# Fitting a minibinder to a bacterial DUF4258 protein

How does a small helical protein grip a surface where long, flexible lysines and arginines mix with acidic and nonpolar side chains? This site on a bacterial DUF4258 domain-containing protein poses that problem, since charged groups pay a price for leaving water.

Target sequence: MRHKWLPATLAGIRELAAQRKVRFTPKALQALAALDLGLDQEDACGVLLDLAPGDLVKRRVSRKTGEWMYVFEPTVAGTVIYVKMVLRDDCVVISFHDEGGEGDESD

Starting binder, 74 residues: MSVMALMEETKEALRQGDIAEAMRLFSELADQVPSPTYLIALYYDITDDAPEDLDYPPLYQLYERYVEAKRRAQ

Computed backbone of the complex, before any changes:
């Protein structure tokens, strides 16, 4: 019984993504384009809809805001993607980039 | 100066630990961004690169005042 908060958090992410209340930072948009997977913002919202408990890496609280920052690493088309976000009025995606520099995960 | 250029200069000010300059640049940026949700995203983009030990409560307070003002303007 770990991460009792996670089911509610995933439901919240899913709800925001379904309503298209997702905002990517300029840095995250640049990184999405650089993935070379042919994903647009709509496809990236689909990745958020499909996040599973096993994709969670960590959460951290901002000391300044009291808000949680969430990191997930889903696999998309054989590529492990580093996704960092905060949940405010929208789901704000801060990072969306390839973690492929860490290993020779085949794709 | 464009929003993107102001973002980069704000990030550079934070890398240097120059909070007063970061606040000046962020104010100029925020005046050009009418959407509160977009301004929130830009703030997190900017501060994601800030030095880990840097303390910037005045910048955070400035940011929240801008977001609140823009919500009320809607």
């Amino acid at each position: 019984m770990r991460h009792k908060w996670l089911p509610a958090t995933l439901a919240g992410i899913r709800e925001l993504a379904a309503q298209r209340k997702v905002r990517f930072t300029p840095k995250a948009l640049q990184a999405l384009a650089a993935l070379d997977l042919g994903l647009d913002q709509e496809d990236a919202c689909g990745v958020l809809l499909d996040l599973a408990p096993g994709d969670l890496v960590k959460r951290r609280v901002s000391r300044k805001t009291g808000e949680w920052m969430y990191v997930f690493e889903p696999t998309v088309a054989g590529t492990v993607i580093y996704v960092k976000m905060v949940l405010r009025d929208d789901c704000v995606v801060i990072s969306f980039h390839d973690e492929g520099g860490e290993g020779d995960e085949s794709d | 100066m464009s929003v993107m250029a102001l973002m980069e200069e704000t990030k550079e000010a934070l890398r240097q630990g120059d909070i007063a300059e970061a606040m000046r640049l962020f104010s100029e940026l925020a005046d050009q961004v009418p959407s509160p949700t977009y301004l929130i995203a830009l703030y997190y983009d900017i501060t994601d690169d800030a030095p880990e030990d840097l303390d910037y409560p005045p910048l955070y307070q400035l940011y929240e005042r801008y977001v609140e003002a823009k919500r009320r303007a809607q």

All structures, and all judgments of whether binding rises, falls or holds, are computed rather than measured. Each trial mutates the binder's baseline, meaning the best design so far.

## Trial 1

What does p.Ser35Thr do to a loop serine that grazes target Arg23? It is predicted to destabilize the complex greatly, leaving no reliable binding mode. Threonine's branch may strain the loop, but so faint a contact explains little.

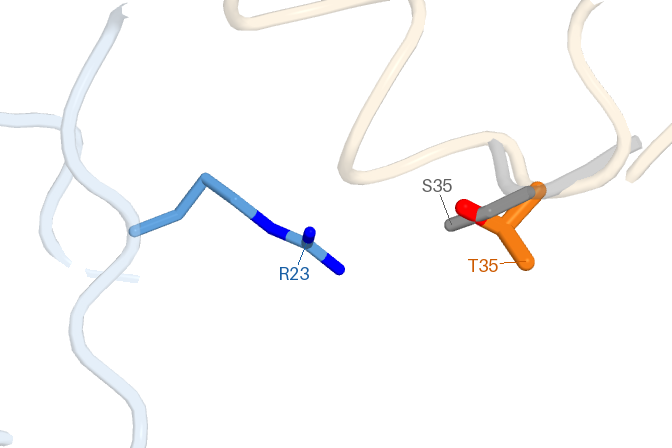
Overlay of p.Ser35Thr on the baseline pose near target Arg23, with the old side chain gray, the new orange and target residues blue. Only one of the repeated predictions is pictured each time, with dashes for its possible hydrogen bonds; only those that persist from model to model count as bonds in the text.

## Trial 2

Binder Asp48, in helix 3, forms salt bridges with target Lys27 and Lys84 and touches Ile94. How does p.Asp48Gln fare? Severe destabilization is predicted, with no dependable placement. A neutral amide probably cannot replace the charge between these lysines.

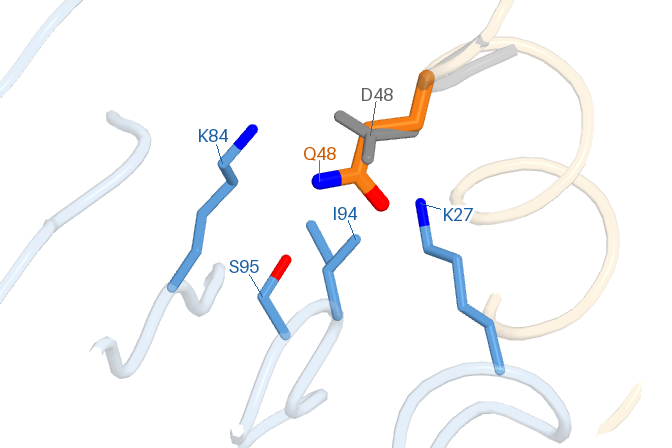
Overlay of p.Asp48Gln near target Lys27, Lys84 and Ile94.

## Trial 3

In helix 4, binder Arg71 pairs with target Asp89 but lies near positive Arg88. What follows from p.Arg71Ile? The mutation is predicted to destabilize the complex. Isoleucine makes no lasting contact, suggesting that the salt bridge outweighs the repulsion.

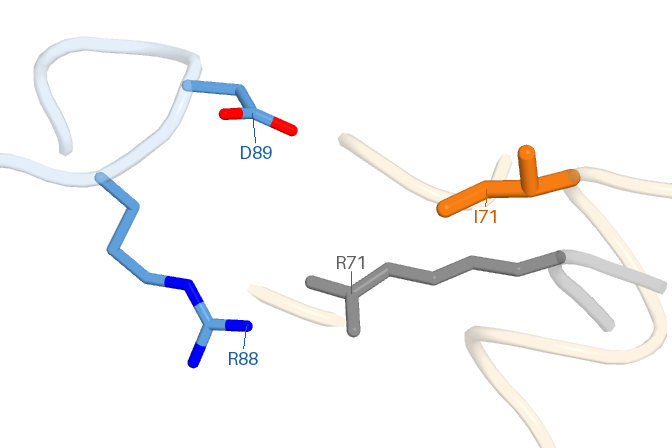
Mutation p.Arg71Ile beside target Arg88 and Asp89.

## Trial 4

What about p.Glu52Pro + p.Arg71Lys, changing a loop residue without steady contacts and the partner of target Asp89? Predicted stability falls sharply, and the binder's position becomes uncertain. Proline might distort the loop, though neither mutation is tested alone.

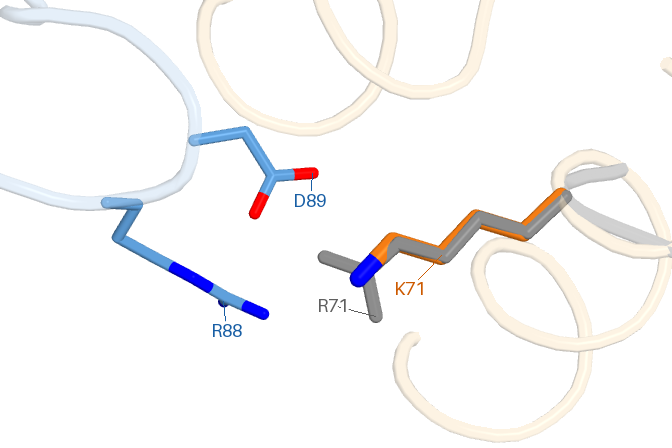
Overlay of p.Arg71Lys near target Arg88 and Asp89.

## Trial 5

In helix 4, binder Tyr56 brushes target Lys64, and binder Tyr63 hydrogen-bonds to target Arg88. What does p.Tyr56Trp + p.Tyr63Phe do? The pair is predicted to stabilize the complex greatly and enters the baseline.

Tryptophan rests against Lys64 and phenylalanine against Arg88. The backbones of binder Thr47 and Asp48 gain hydrogen bonds to Lys64, which loses its salt bridge with binder Asp55. Aromatic faces plausibly suit these long basic side chains, and the larger ring may help position the lysine.

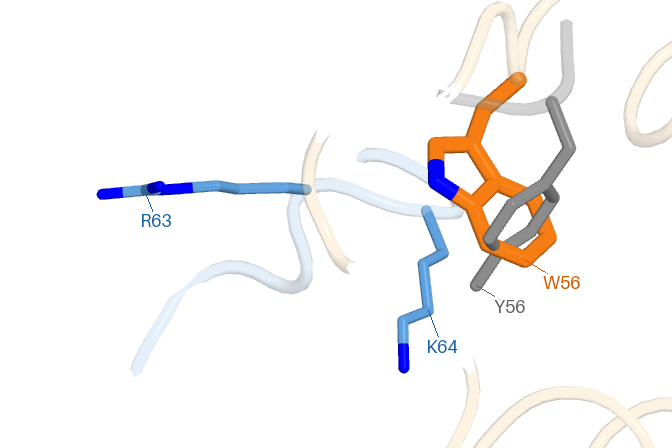
Mutation p.Tyr56Trp beside target Arg63 and Lys64.

## Trial 6

Binder Thr37, in helix 3, lies against target Arg23 and Asp90. How does p.Thr37Glu compare? It is predicted to stabilize the complex and is kept. Glutamate touches only Arg23, while binder Tyr44 gains packing and a hydrogen bond with target Arg88. Attraction to Arg23 may help, although no salt bridge appears.

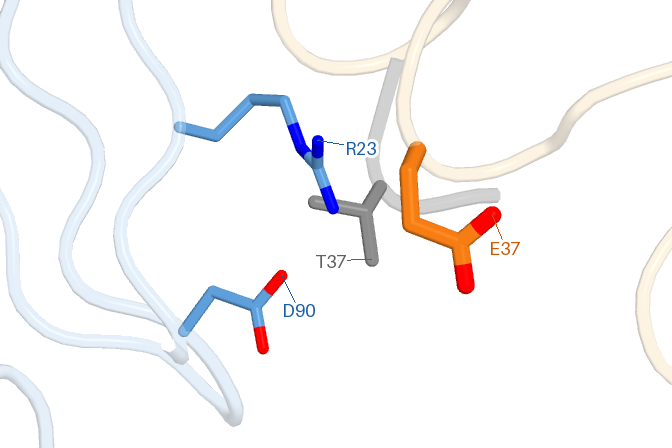
Mutation p.Thr37Glu beside target Arg23 and Asp90.

## Trial 7

Binder Ala41 skims target residues Arg23 to Pro26, while binder Asp48 engages target Lys27, Lys64, Lys84 and Ile94. What happens with p.Ala41Phe + p.Asp48Glu? A large destabilization is predicted, without a credible bound arrangement. The ring may crowd the surface, or the longer acid may fit poorly between the lysines.

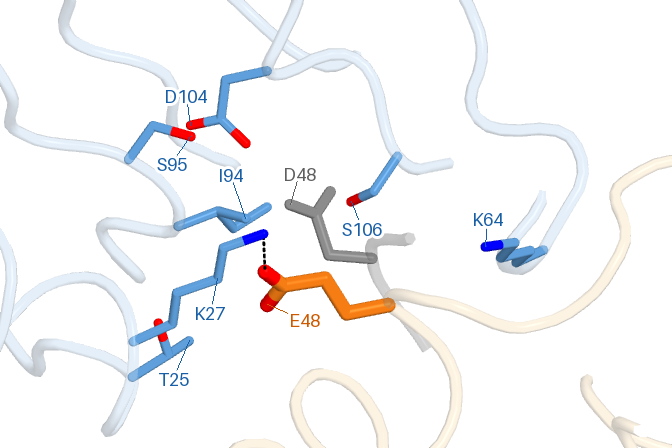
Mutation p.Asp48Glu among target Lys27, Lys64, Ile94 and Asp104.

## Trial 8

In helix 3, binder Ile40 grazes target Arg88 and Val92. Binder Asp45 touches target Thr25 and Pro26 and hydrogen-bonds to the Lys27 backbone. How does p.Ile40Asp + p.Asp45Leu fare? It is predicted to destabilize the complex severely, leaving the binder poorly placed. Leucine cannot make that hydrogen bond, and aspartate may be costly near valine; either could contribute.

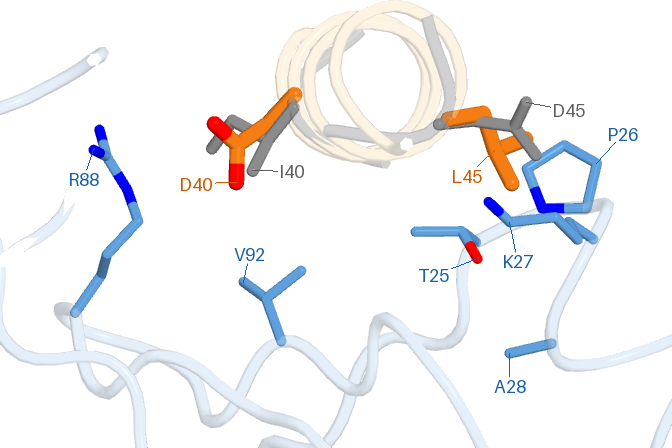
Overlay of p.Ile40Asp + p.Asp45Leu near target Thr25, Pro26, Lys27, Arg88 and Val92.

## Trial 9

Binder Trp56 leans on target Lys64. What does the reversal p.Trp56Tyr do? The complex is predicted to be destabilized. Tyrosine holds no steady contact here, and Lys64 loses its hydrogen bonds to the backbones of binder Thr47, Asp48 and Ala50. This suggests that tryptophan supports the lysine in this baseline.

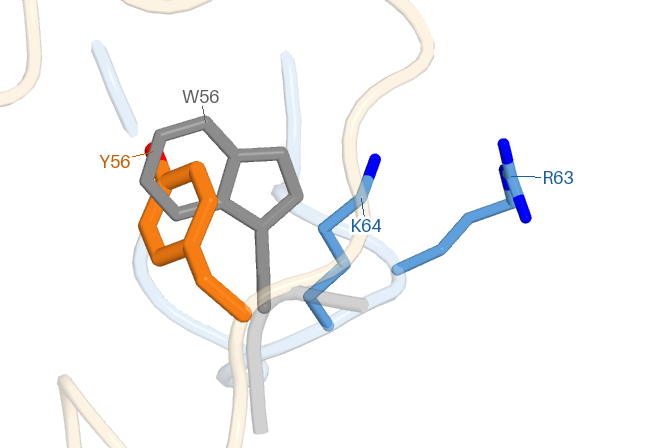
Mutation p.Trp56Tyr beside target Arg63 and Lys64.

## Trial 10

What if p.Asp45Glu + p.Trp56Tyr changes both the acid against target Thr25 to Lys27 and the ring against target Lys64? Strong destabilization is predicted. Both replacements keep their partners, but Lys64 again loses its bonds to the binder backbone. The drop exceeds that for p.Trp56Tyr alone, implicating glutamate's extra length, though its contacts show no clear fault.

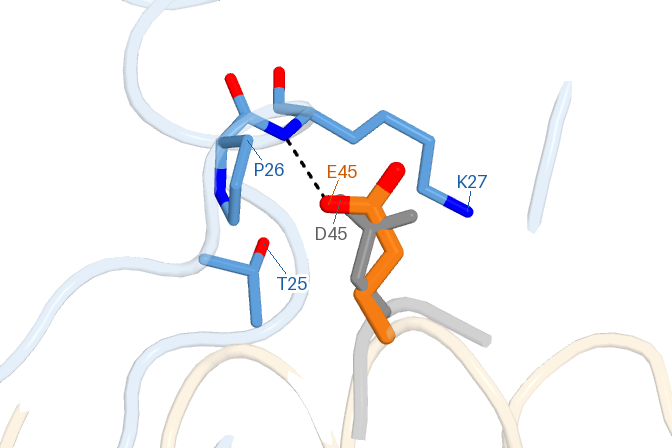
Mutation p.Asp45Glu beside target Thr25, Pro26 and Lys27.

## Trial 11

Binder Asp45 meets target Thr25 to Lys27, and the backbone of binder loop residue Ala50 bonds to target Lys64. What comes of p.Asp45Ser + p.Ala50Thr? The pair is predicted to destabilize the complex greatly. Serine reaches only Thr25, while threonine adds a hydrogen bond to Lys64. Binder Asp49 loses its salt bridge to Lys27, and binder Asp48 and Glu52 lose their links to Lys64, probably outweighing that gain.

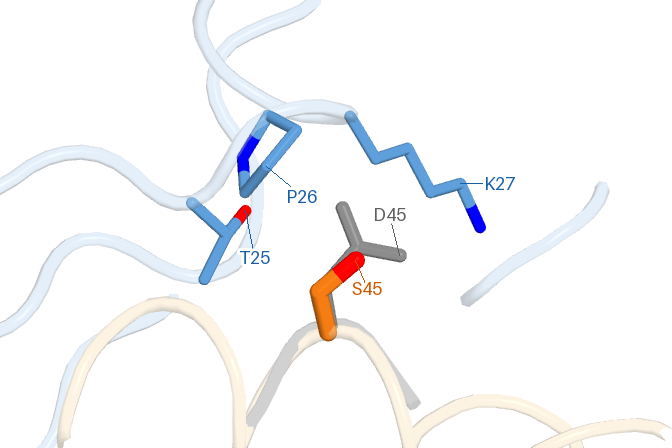
Mutation p.Asp45Ser beside target Thr25, Pro26 and Lys27.

## Trial 12

Binder Thr47, in helix 3, bonds through its backbone to target Lys64, and binder Arg71 pairs with target Asp89. How does p.Thr47Ile + p.Arg71Lys fare? Stabilization is predicted, and both mutations join the baseline. Those interactions persist, and isoleucine adds nonpolar contact with Lys64, a plausible but unisolated source of the gain. Lysine's acceptance here points toward proline as the problem in trial 4.

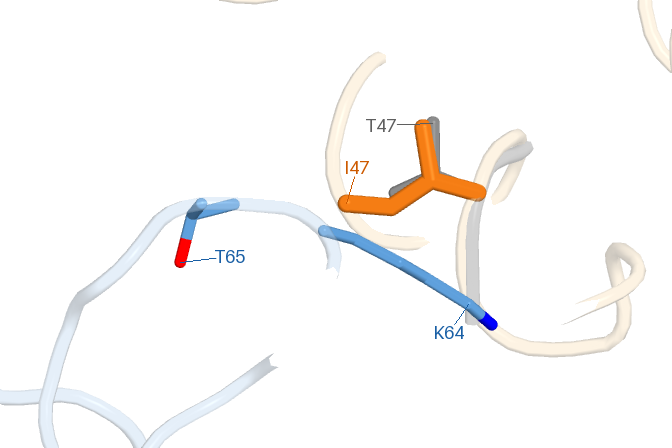
Mutation p.Thr47Ile beside target Lys64 and Thr65.

## Trial 13

Binder Trp56 contacts target Lys64, while its helix 4 neighbor Tyr60 touches target Thr65 and Glu67, hydrogen-bonding to the latter. What does p.Trp56Gln + p.Tyr60Ala do? It is predicted to destabilize the complex. Glutamine bonds to the Lys64 backbone, but alanine has no steady partner. Lost aromatic surface is a likely cause.

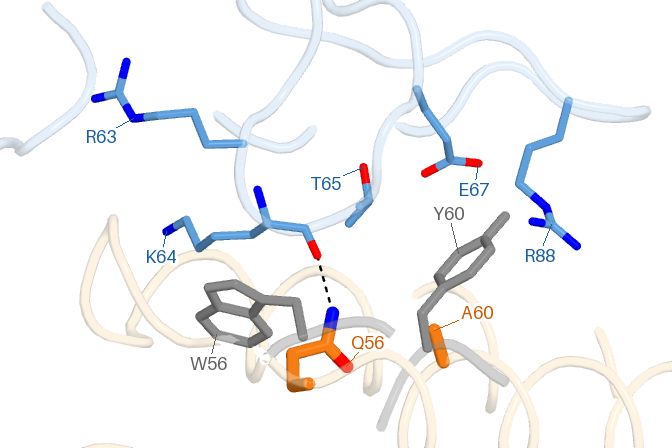
Mutations p.Trp56Gln + p.Tyr60Ala beside target Lys64, Thr65 and Glu67.

## Trial 14

What about p.Trp56Tyr + p.Tyr60Phe, at the same rings facing target Lys64, Thr65 and Glu67? Predicted stability is about unchanged, and the baseline stays. Both rings keep their packing, so the hydrogen bond from position 60 seems dispensable. Tyrosine reaches Lys64 here, but it also does in trial 10, so contacts do not fully explain the tolerance.

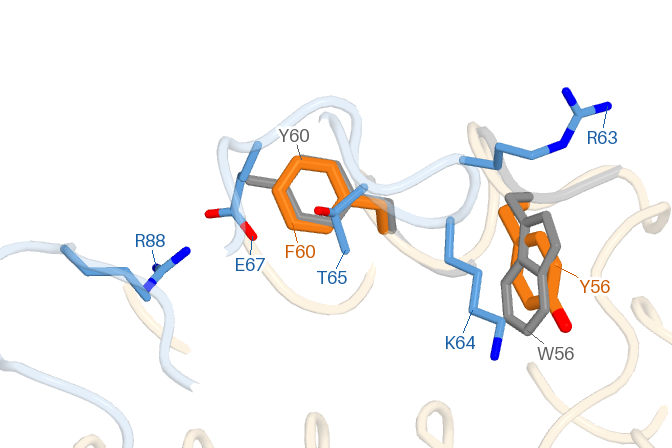
Mutations p.Trp56Tyr + p.Tyr60Phe beside target Lys64, Thr65 and Glu67.

## Trial 15

Binder Glu37 touches target Arg23, and binder Ala50 offers its backbone to target Lys64. What follows from p.Glu37Leu + p.Ala50Ser? The prediction is a steep destabilization. Neither replacement holds a contact, binder Asp48 loses its bond to Lys64, and binder Tyr60 parts from target Glu67. The cost may be spread across these sites.

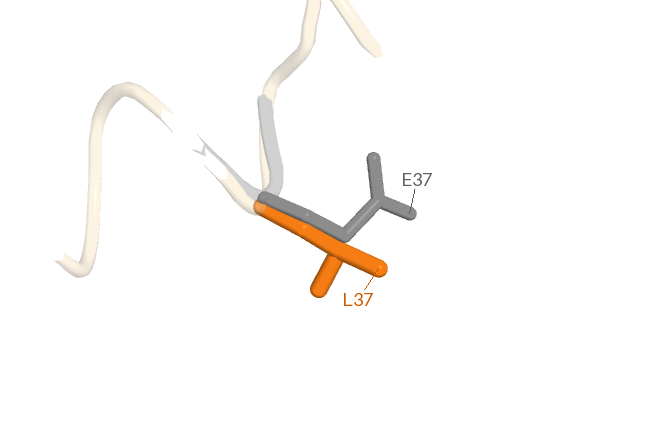
Mutation p.Glu37Leu, with the old binder laid onto the new pose and no target residue close enough to draw.

## Trial 16

Binder Glu37 meets target Arg23, while binder Glu64 pairs with target Arg88 near target Glu67. How does p.Glu37Tyr + p.Glu64Tyr compare? It is predicted to destabilize the complex greatly, and no trustworthy arrangement emerges. Lost attraction to the arginines or added bulk could be responsible.

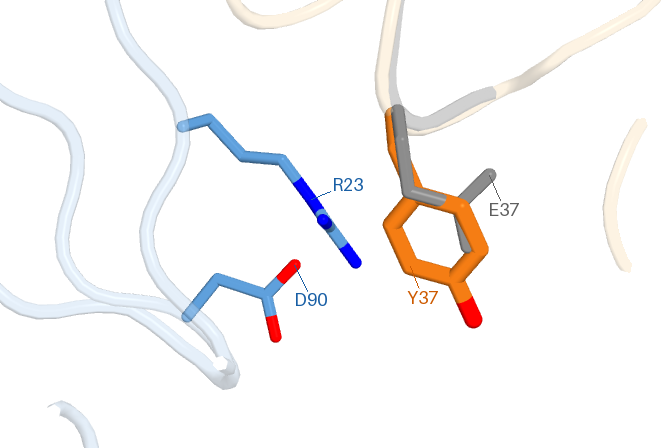
Overlay of p.Glu37Tyr near target Arg23 and Asp90.

## Trial 17

Binder Tyr44, in helix 3, hydrogen-bonds to target Glu67 and Arg88 and covers Val86, Val92 and Ile94. What does p.Tyr44Leu do? Predicted stability holds about level, and the baseline is retained. Leucine keeps the valine and isoleucine contacts without the hydrogen bonds, suggesting that nonpolar coverage matters most here.

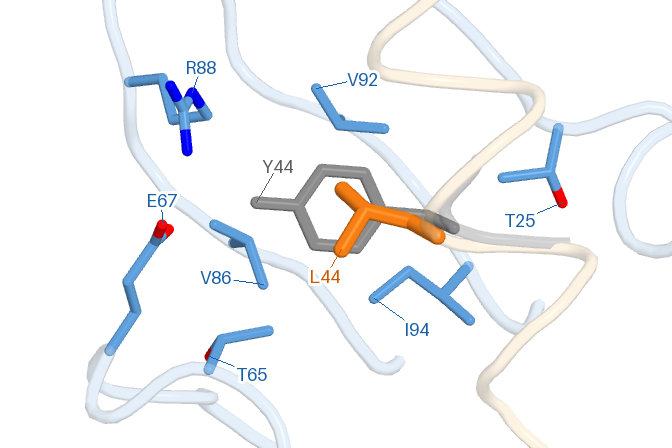
Mutation p.Tyr44Leu among target Glu67, Val86, Arg88, Val92 and Ile94.

## What this target asks of a binder

The best design comes from trial 12. It carries p.Thr37Glu + p.Thr47Ile + p.Tyr56Trp + p.Tyr63Phe + p.Arg71Lys and is predicted to form a far more stable complex than the starting binder.

Final sequence: MSVMALMEETKEALRQGDIAEAMRLFSELADQVPSPEYLIALYYDIIDDAPEDLDWPPLYQLFERYVEAKKRAQ

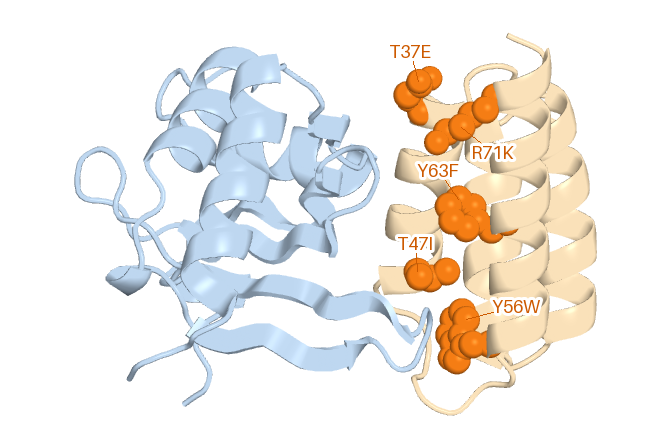
The final complex, with the target pale blue, the binder pale orange and side chains that differ from the start as orange spheres.

Binder helices 3 and 4 and the loop between them carry most of the interface. The predictions favor precisely placed acids: Asp45 at the target's Lys27 backbone, Asp48 between target Lys27 and Lys84, and Glu37 beside target Arg23. They also favor a positive residue at binder position 71, opposite target Asp89.

Around target Lys64, the favored binder combines Ile47 and Trp56 with backbone hydrogen bonds. Aromatic rings at binder positions 60 and 63 cover target Thr65, Glu67 and Arg88, while either tyrosine or leucine at position 44 suits the nonpolar strand residues.

The predictions argue against neutralizing binder positions 48 or 71 and against threonine at 35. With less certainty, because the mutations come in pairs, they also disfavor replacing Asp45, adding bulk at 41, putting proline at 52, removing the rings at 56 and 60, and trading the acids at 37 and 64 for large neutral side chains.